# Shaping a minibinder against a sigma-70 factor

The surface this binder covers is mostly helical, a stretch of nonpolar side chains with acidic residues toward one end and lysines toward the other. It belongs to an RNA polymerase sigma-70 factor from Odoribacteraceae.

Target sequence: MTDTGNHNIWVKQLIEGDEAAYKIFFKEYYQIFAHFAFKYVKDIDVAEDIVHDVILDLYSNKRDFTSLNKLKSFLYLSIKNRCFNYIEHENAKQNYLQASTLQQDEDYFLDAIIEEEVYFLMHKAINELPDQIQTIYELSLKGKSNEEIARVLNLSLDSVKSYKKRGKQILKEKLKGLICFLSVTL

Starting binder: SRWLERLDETYRRAIERAKPEDRPLIKQIYRLAALLIRKRARSDSPESRERAERMFEIAATAMQRLAM

Predicted starting complex, target first:
Amino acid sequence: MTDTGNHNIWVKQLIEGDEAAYKIFFKEYYQIFAHFAFKYVKDIDVAEDIVHDVILDLYSNKRDFTSLNKLKSFLYLSIKNRCFNYIEHENAKQNYLQASTLQQDEDYFLDAIIEEEVYFLMHKAINELPDQIQTIYELSLKGKSNEEIARVLNLSLDSVKSYKKRGKQILKEKLKGLICFLSVTL
Amino acid sequence: SRWLERLDETYRRAIERAKPEDRPLIKQIYRLAALLIRKRARSDSPESRERAERMFEIAATAMQRLAM
């Protein structure tokens, strides 16, 4: 079963609001969301509280998303809005106008979303390749020919070629998904 | 910046090695990473340098593997 097949089933369960799928999704995404919030609030404990509040709100207010990209867009926007609310409350305590400056910087918001998604999706695509494919790519990077890799790993030459082709197909599907995500524009 | 130069070299080598059908995706990855690294080069903060390095490393790996 390919990663693409597992991804489609997993994403479908997530869009339909399956609790187990939400737990898996947030296990993968929690740190990314916390880092995104931290860029605004500059306090990791506050950032994590905001992410937790967004997660609780998602669970409490059932929503129908039509795609994973729309779910991600909703979550990033929800986090951004809560960050701005926090900043405005802190500025009111200190008589300071810092929040209005951040709210007017559309490029800052787009850059933060794009950077975190690009890094996360590339990192996932590369580091979640099957272990044997990872080993074959590492040996190839060291200059080993397909014949040498087959000998070292006790595989047929055709198997080495097949593993390389499979790994490239997995990478292409995941990285094309990244490009498609960015073209939809968060 | 130093990371943009390294990205350019990695891209050039990846394109030379890649099959024609794989070159468009490698180019898209390059353009995206170059944009993000260039925006970080505007700031001279340690955080911005760290993020540029992180982006270079993952994009370079992606291009190299697509070219294999």

The 68-residue minibinder meets the target mainly through its helices 2 and 3. All swaps are in the binder, and any residue numbered above 68 is the target's. Every structure and outcome here comes from computational prediction rather than measurement.

## Trial 1

How does K19W/T61F compare with the starting design?

Result: It is predicted to bind much more weakly. Originally, the binder's loop residue K19 sits near the like-charged target K168, and T61 in helix 3 touches target I126. The variant cannot be placed reliably, so its contacts offer no explanation.

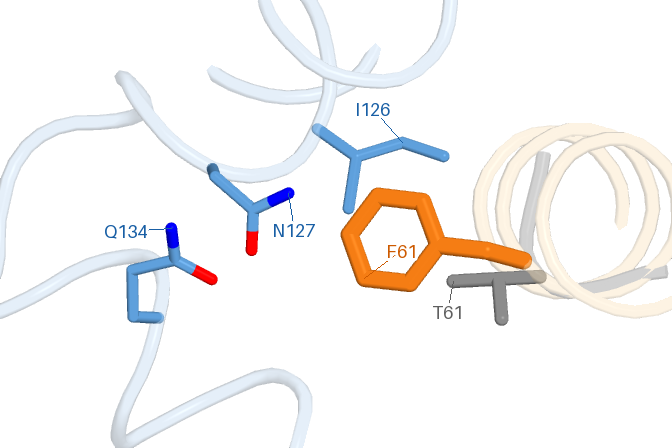
T61F near target I126, N127 and Q134, with the variant overlaid on the earlier pose, the old side chain gray, the new one orange and target residues blue. These views use one predicted model apiece and draw its polar contacts as dashes; the text counts only contacts that most of the models share.

## Trial 2

What does S43I/I58V do to the starting design?

Result: Predicted binding is stronger, and this becomes the running best. Binder loop position 43 has no steady target contact before or after. In helix 3, the shorter V58 keeps target Y119, M122 and H123 but loses I126. These contacts do not explain the gain.

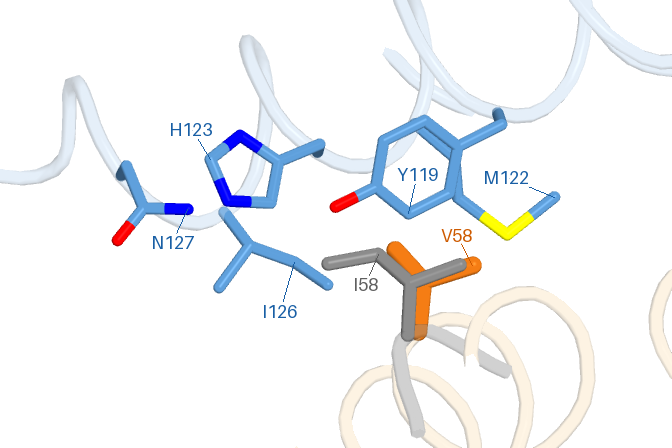
I58V beside target Y119, M122, H123 and I126.

## Trial 3

Does L36F/V58I/R65I help or hurt the running best?

Result: The design ranks better, and all three swaps carry forward. In binder helix 2, F36 keeps target E115 and trades V118 for I114 and L186. Restored I58 reaches target I126 again. In helix 3, I65 gives up arginine's hydrogen bond to target Q134 but stays against Y137 and L171. Better nonpolar packing is a plausible reason, though no single swap can take the credit.

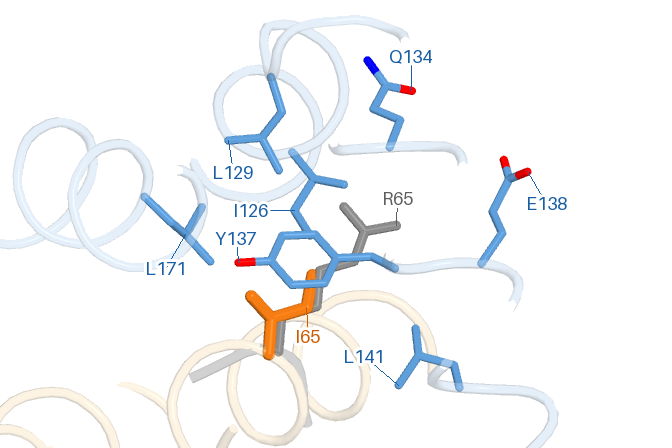
R65I among target Q134, Y137, L141 and L171.

## Trial 4

What follows from K39I/R40E/A62S?

Result: The combination is computed to be unfavorable. In binder helix 2, K39 and R40 form salt bridges to target D111 and E115, respectively. I39 merely touches D111, and E40 sets a negative charge beside E115. Position 62 in helix 3 only grazes the target as either alanine or serine. Lost charge pairing is the likely cost.

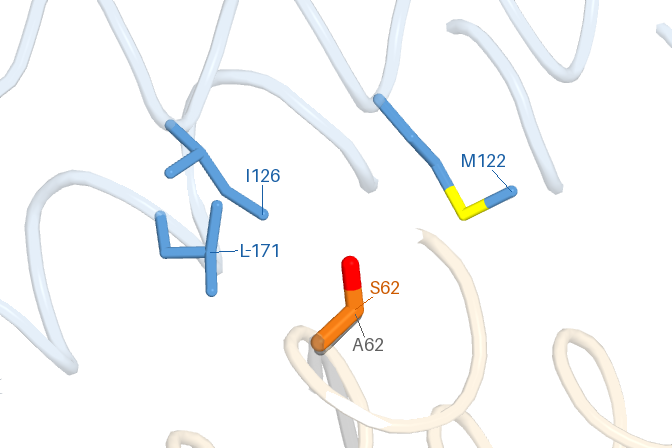
A62S facing target M122, I126 and L171.

## Trial 5

How does the running best respond to Q28R/I58A?

Result: Predicted binding is far weaker. In binder helix 2, R28 rests against target I179, which glutamine only brushes. A58 keeps target H123 but loses Y119, M122 and I126. Alanine probably leaves a hollow that isoleucine, or even valine, largely fills, although R28 may share the blame.

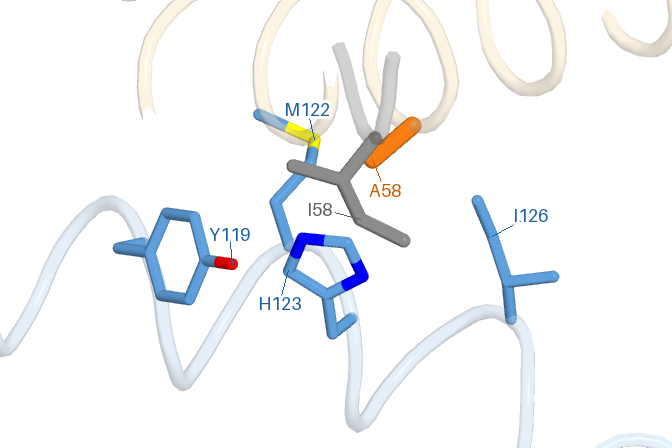
I58A opposite target Y119, M122, H123 and I126.

## Trial 6

Where does I58L/T61Y rank?

Result: It ranks worse than the running best. Binder L58 meets the same target residues as isoleucine, while Y61 keeps target I126 and adds L141. The contacts give no clear cause, and they show that touching more of the target need not help.

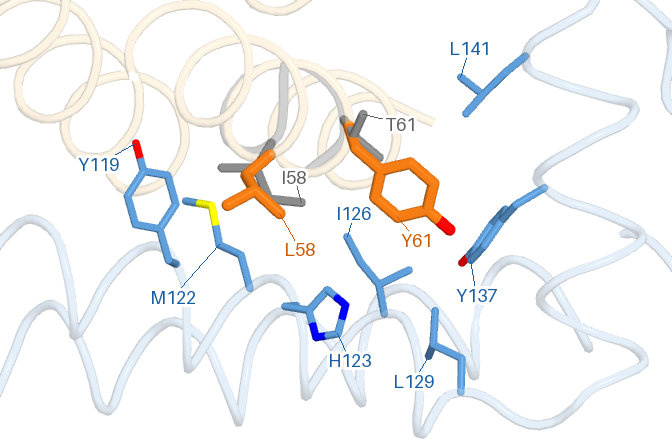
I58L/T61Y with target Y119, M122, H123, I126 and L141.

## Trial 7

What is the effect of L25Q/L35I, both in helix 2?

Result: The variant is predicted to bind far more weakly. Binder L25 lies against target K172, L175 and I179. Glutamine gains a hydrogen bond to the K172 backbone but loses L175, and I35 lacks leucine's contact with target L186. The new bond may not repay the cost of placing a polar amide in largely nonpolar surroundings.

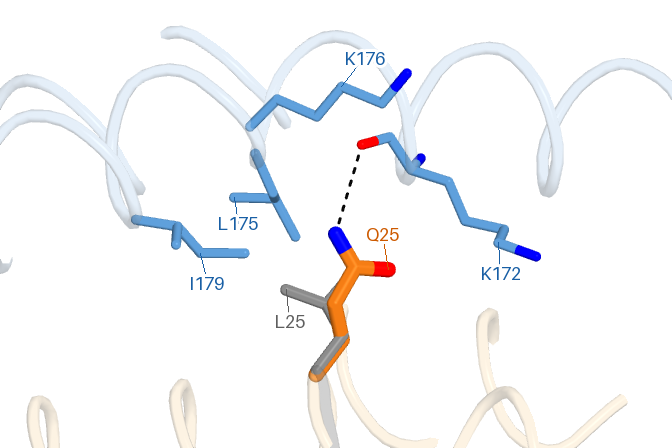
L25Q near target K172, L175 and I179, with the old binder overlaid on the new pose.

## Trial 8

How does L25R/Q64R fare?

Result: It ranks far worse. In the running best, binder L25 leans on target K172, L175 and I179, and Q64 in helix 3 touches target L141. No dependable arrangement emerges for the variant, so repulsion between binder R25 and target K172 is only a guess.

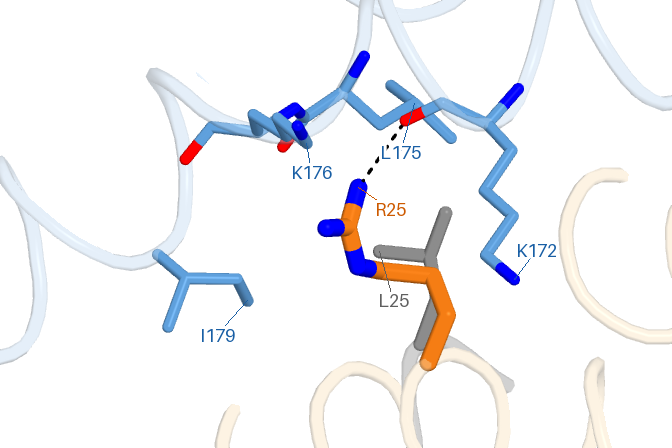
L25R with target K172, L175, K176 and I179.

## Trial 9

What happens with D22W/R54W?

Result: These swaps are computed to be strongly unfavorable. Binder D22 in helix 2 forms salt bridges with target K168 and K172, and R54 in helix 3 pairs with target E116. W22 still touches those lysines and W54 stays against target Y119, but the bridges vanish and the binder shifts. The charge pairs probably help hold it in position.

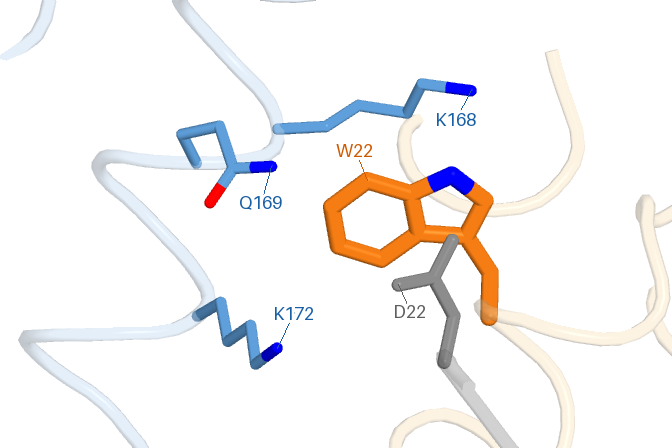
D22W beside target K168, Q169 and K172.

## Trial 10

At the same positions, what does D22E/R54N do?

Result: Predicted binding is much weaker. Binder E22 preserves the salt bridges to target K168 and K172. The short, neutral N54 keeps target Y119 but loses the bridge to E116. This suggests that arginine matters at 54, though the longer acid at 22 could also carry a cost.

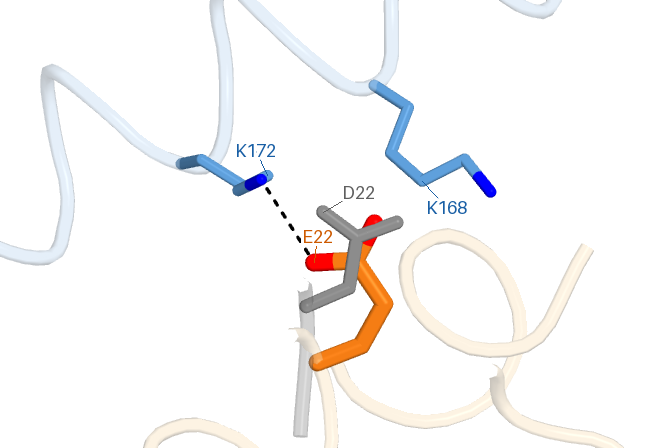
D22E next to target K168 and K172.

## Trial 11

How does F36L/A62L/I65R compare with the running best?

Result: It ranks much worse. Binder L62 settles against target M122, I126 and L175, where alanine makes little contact. L36 regains target V118 but loses I114 and L186, while R65 keeps target Y137 and L171 and adds L129. Undoing two swaps from trial 3 may explain the drop, but their effect cannot be separated from that of L62.

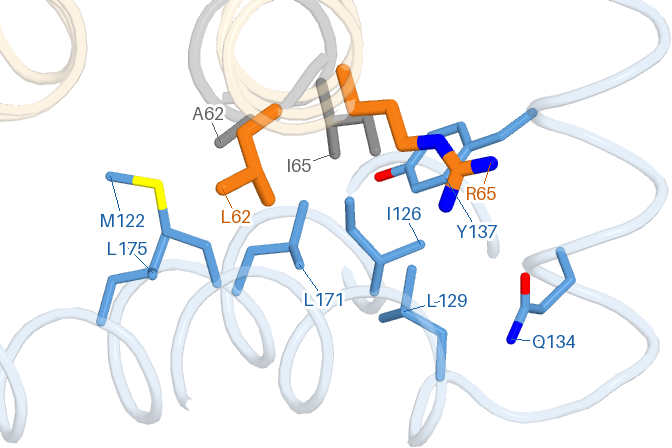
A62L/I65R among target M122, I126, L129, Y137, L171 and L175.

## Trial 12

Which way does I29W/L32I/I58L move the prediction?

Result: The design is predicted to bind more weakly. In binder helix 2, W29 turns a glancing contact into packing against target M122, L178 and I179, with a hydrogen bond to the L175 backbone. Nearby, I32 loses target V118, while L58 exchanges target H123 and I126 for V118. These losses may outweigh whatever tryptophan adds.

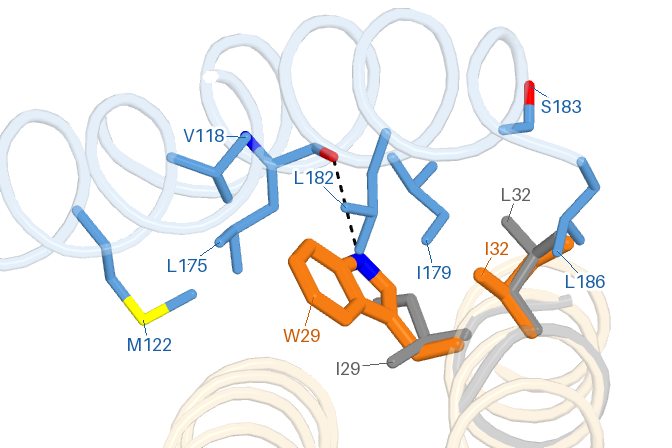
I29W/L32I near target V118, M122, L175, I179 and L182, with the old binder superimposed on the new pose.

## Trial 13

What comes of R40E/R54K?

Result: The pair is computed to be highly unfavorable. Binder E40 replaces a salt bridge to target E115 with a like-charge encounter, as in trial 4. K54 remains positive, yet loses the bridge to target E116 and scarcely reaches Y119. The acidic patch appears to reward arginine's reach and shape as well as its charge.

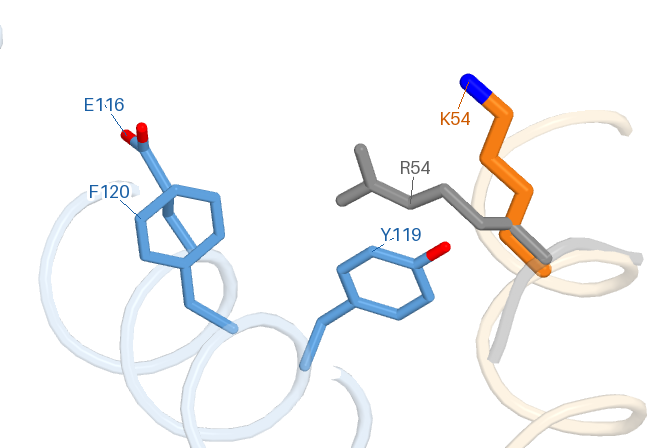
R54K beside target E116, Y119 and F120.

## Trial 14

What does K39R/A62L do to predicted binding?

Result: The variant is predicted to bind more tightly and becomes the running best. Binder R39 keeps the salt bridge to target D111 and also nestles against it. Where alanine skims target M122, I126 and L171, L62 engages them and reaches L175, plausibly filling spare nonpolar space. A62L also appears in the much poorer design of trial 11, so any benefit may depend on the accompanying swaps or be outweighed by them.

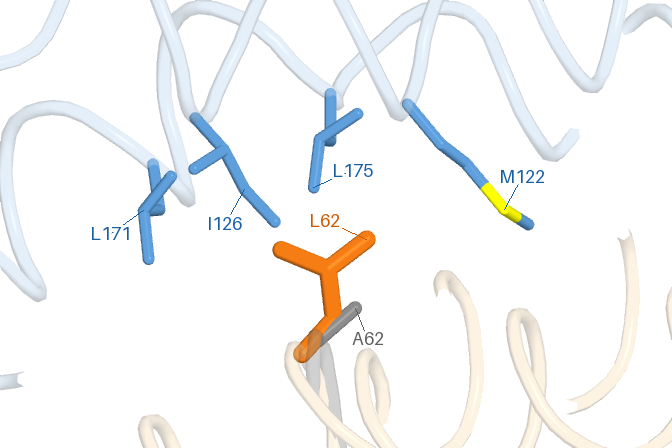
A62L among target M122, I126, L171 and L175.

## Trial 15

How does this running best take L32F/I65K?

Result: Predicted binding is weaker. Binder L32 sits among target V118, L178, F181 and L182. Phenylalanine trades L178 and F181 for E115 and M122, and the binder shifts. K65 keeps target Y137 but exchanges L141 for L171. The ring may be too bulky, or the charge poorly suited to its nonpolar neighbors.

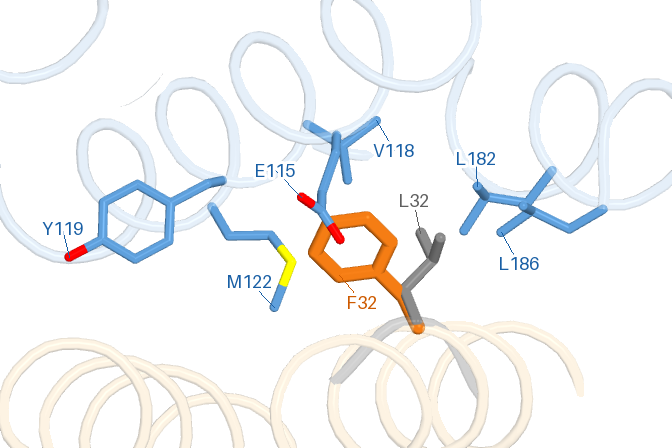
L32F near target E115, V118, M122 and L182, with the old binder overlaid on the new pose.

## Trial 16

Where does Q28S/L32H stand?

Result: It ranks worse than the running best. Binder Q28 rests on target I179 and L182, which the shorter serine hardly reaches. H32 keeps target V118 and L182 but loses L178 and F181. Reduced coverage of this hydrophobic stretch is a likely cause.

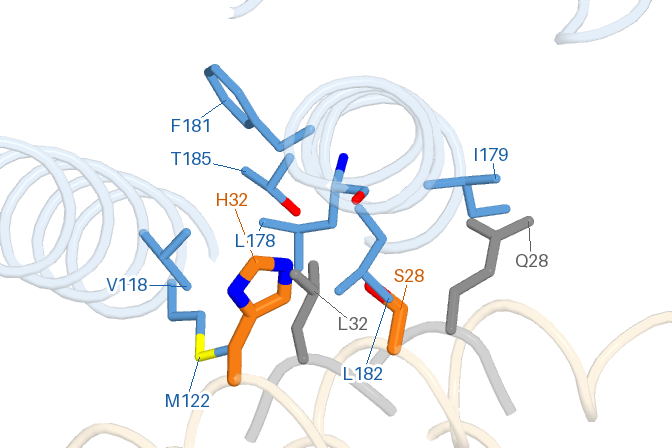
Q28S/L32H facing target V118, L178, I179, F181 and L182.

## What this target wants from a binder

The overall best is the design from trial 14. It carries L36F/K39R/S43I/A62L/R65I, ranks far better than the start, and has a confidently predicted interface.

Its sequence: SRWLERLDETYRRAIERAKPEDRPLIKQIYRLAALFIRRRARIDSPESRERAERMFEIAATLMQILAM

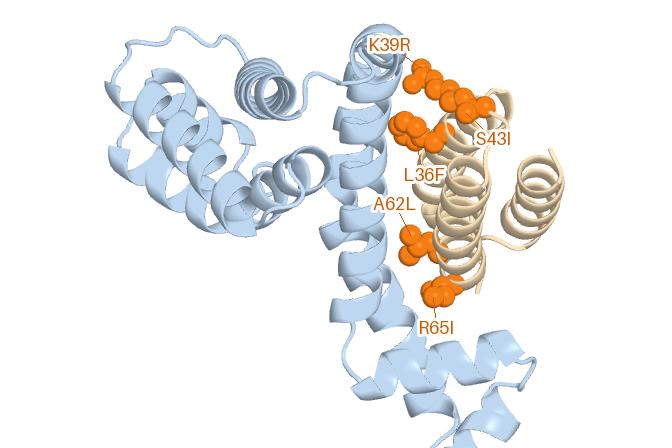
The whole final complex, with the target pale blue, the binder pale orange and side chains that differ from the start as orange spheres.

Because swaps always come in groups, preferences at single positions are inferences. The predictions favor a nonpolar center. On binder helix 2, that means leucine at 25 against target L175, leucine at 32 against V118 and L182, and phenylalanine at 36 against I114. On helix 3, it means isoleucine or valine at 58 over target Y119 and M122, leucine at 62 between M122 and L171, and isoleucine at 65 beside Y137. Binder I43 touches target Y108 in the final model, though its contribution is uncertain.

Around this center, the predictions favor complementary charges: aspartate at binder position 22 for target K168 and K172, arginine or lysine at 39 for D111, and arginines at 40 and 54 for E115 and E116.

They disfavor designs that remove or reverse those charges, put polar residues at binder positions 25 or 32, use alanine or leucine at 58, or place aromatic rings at 32 or 61.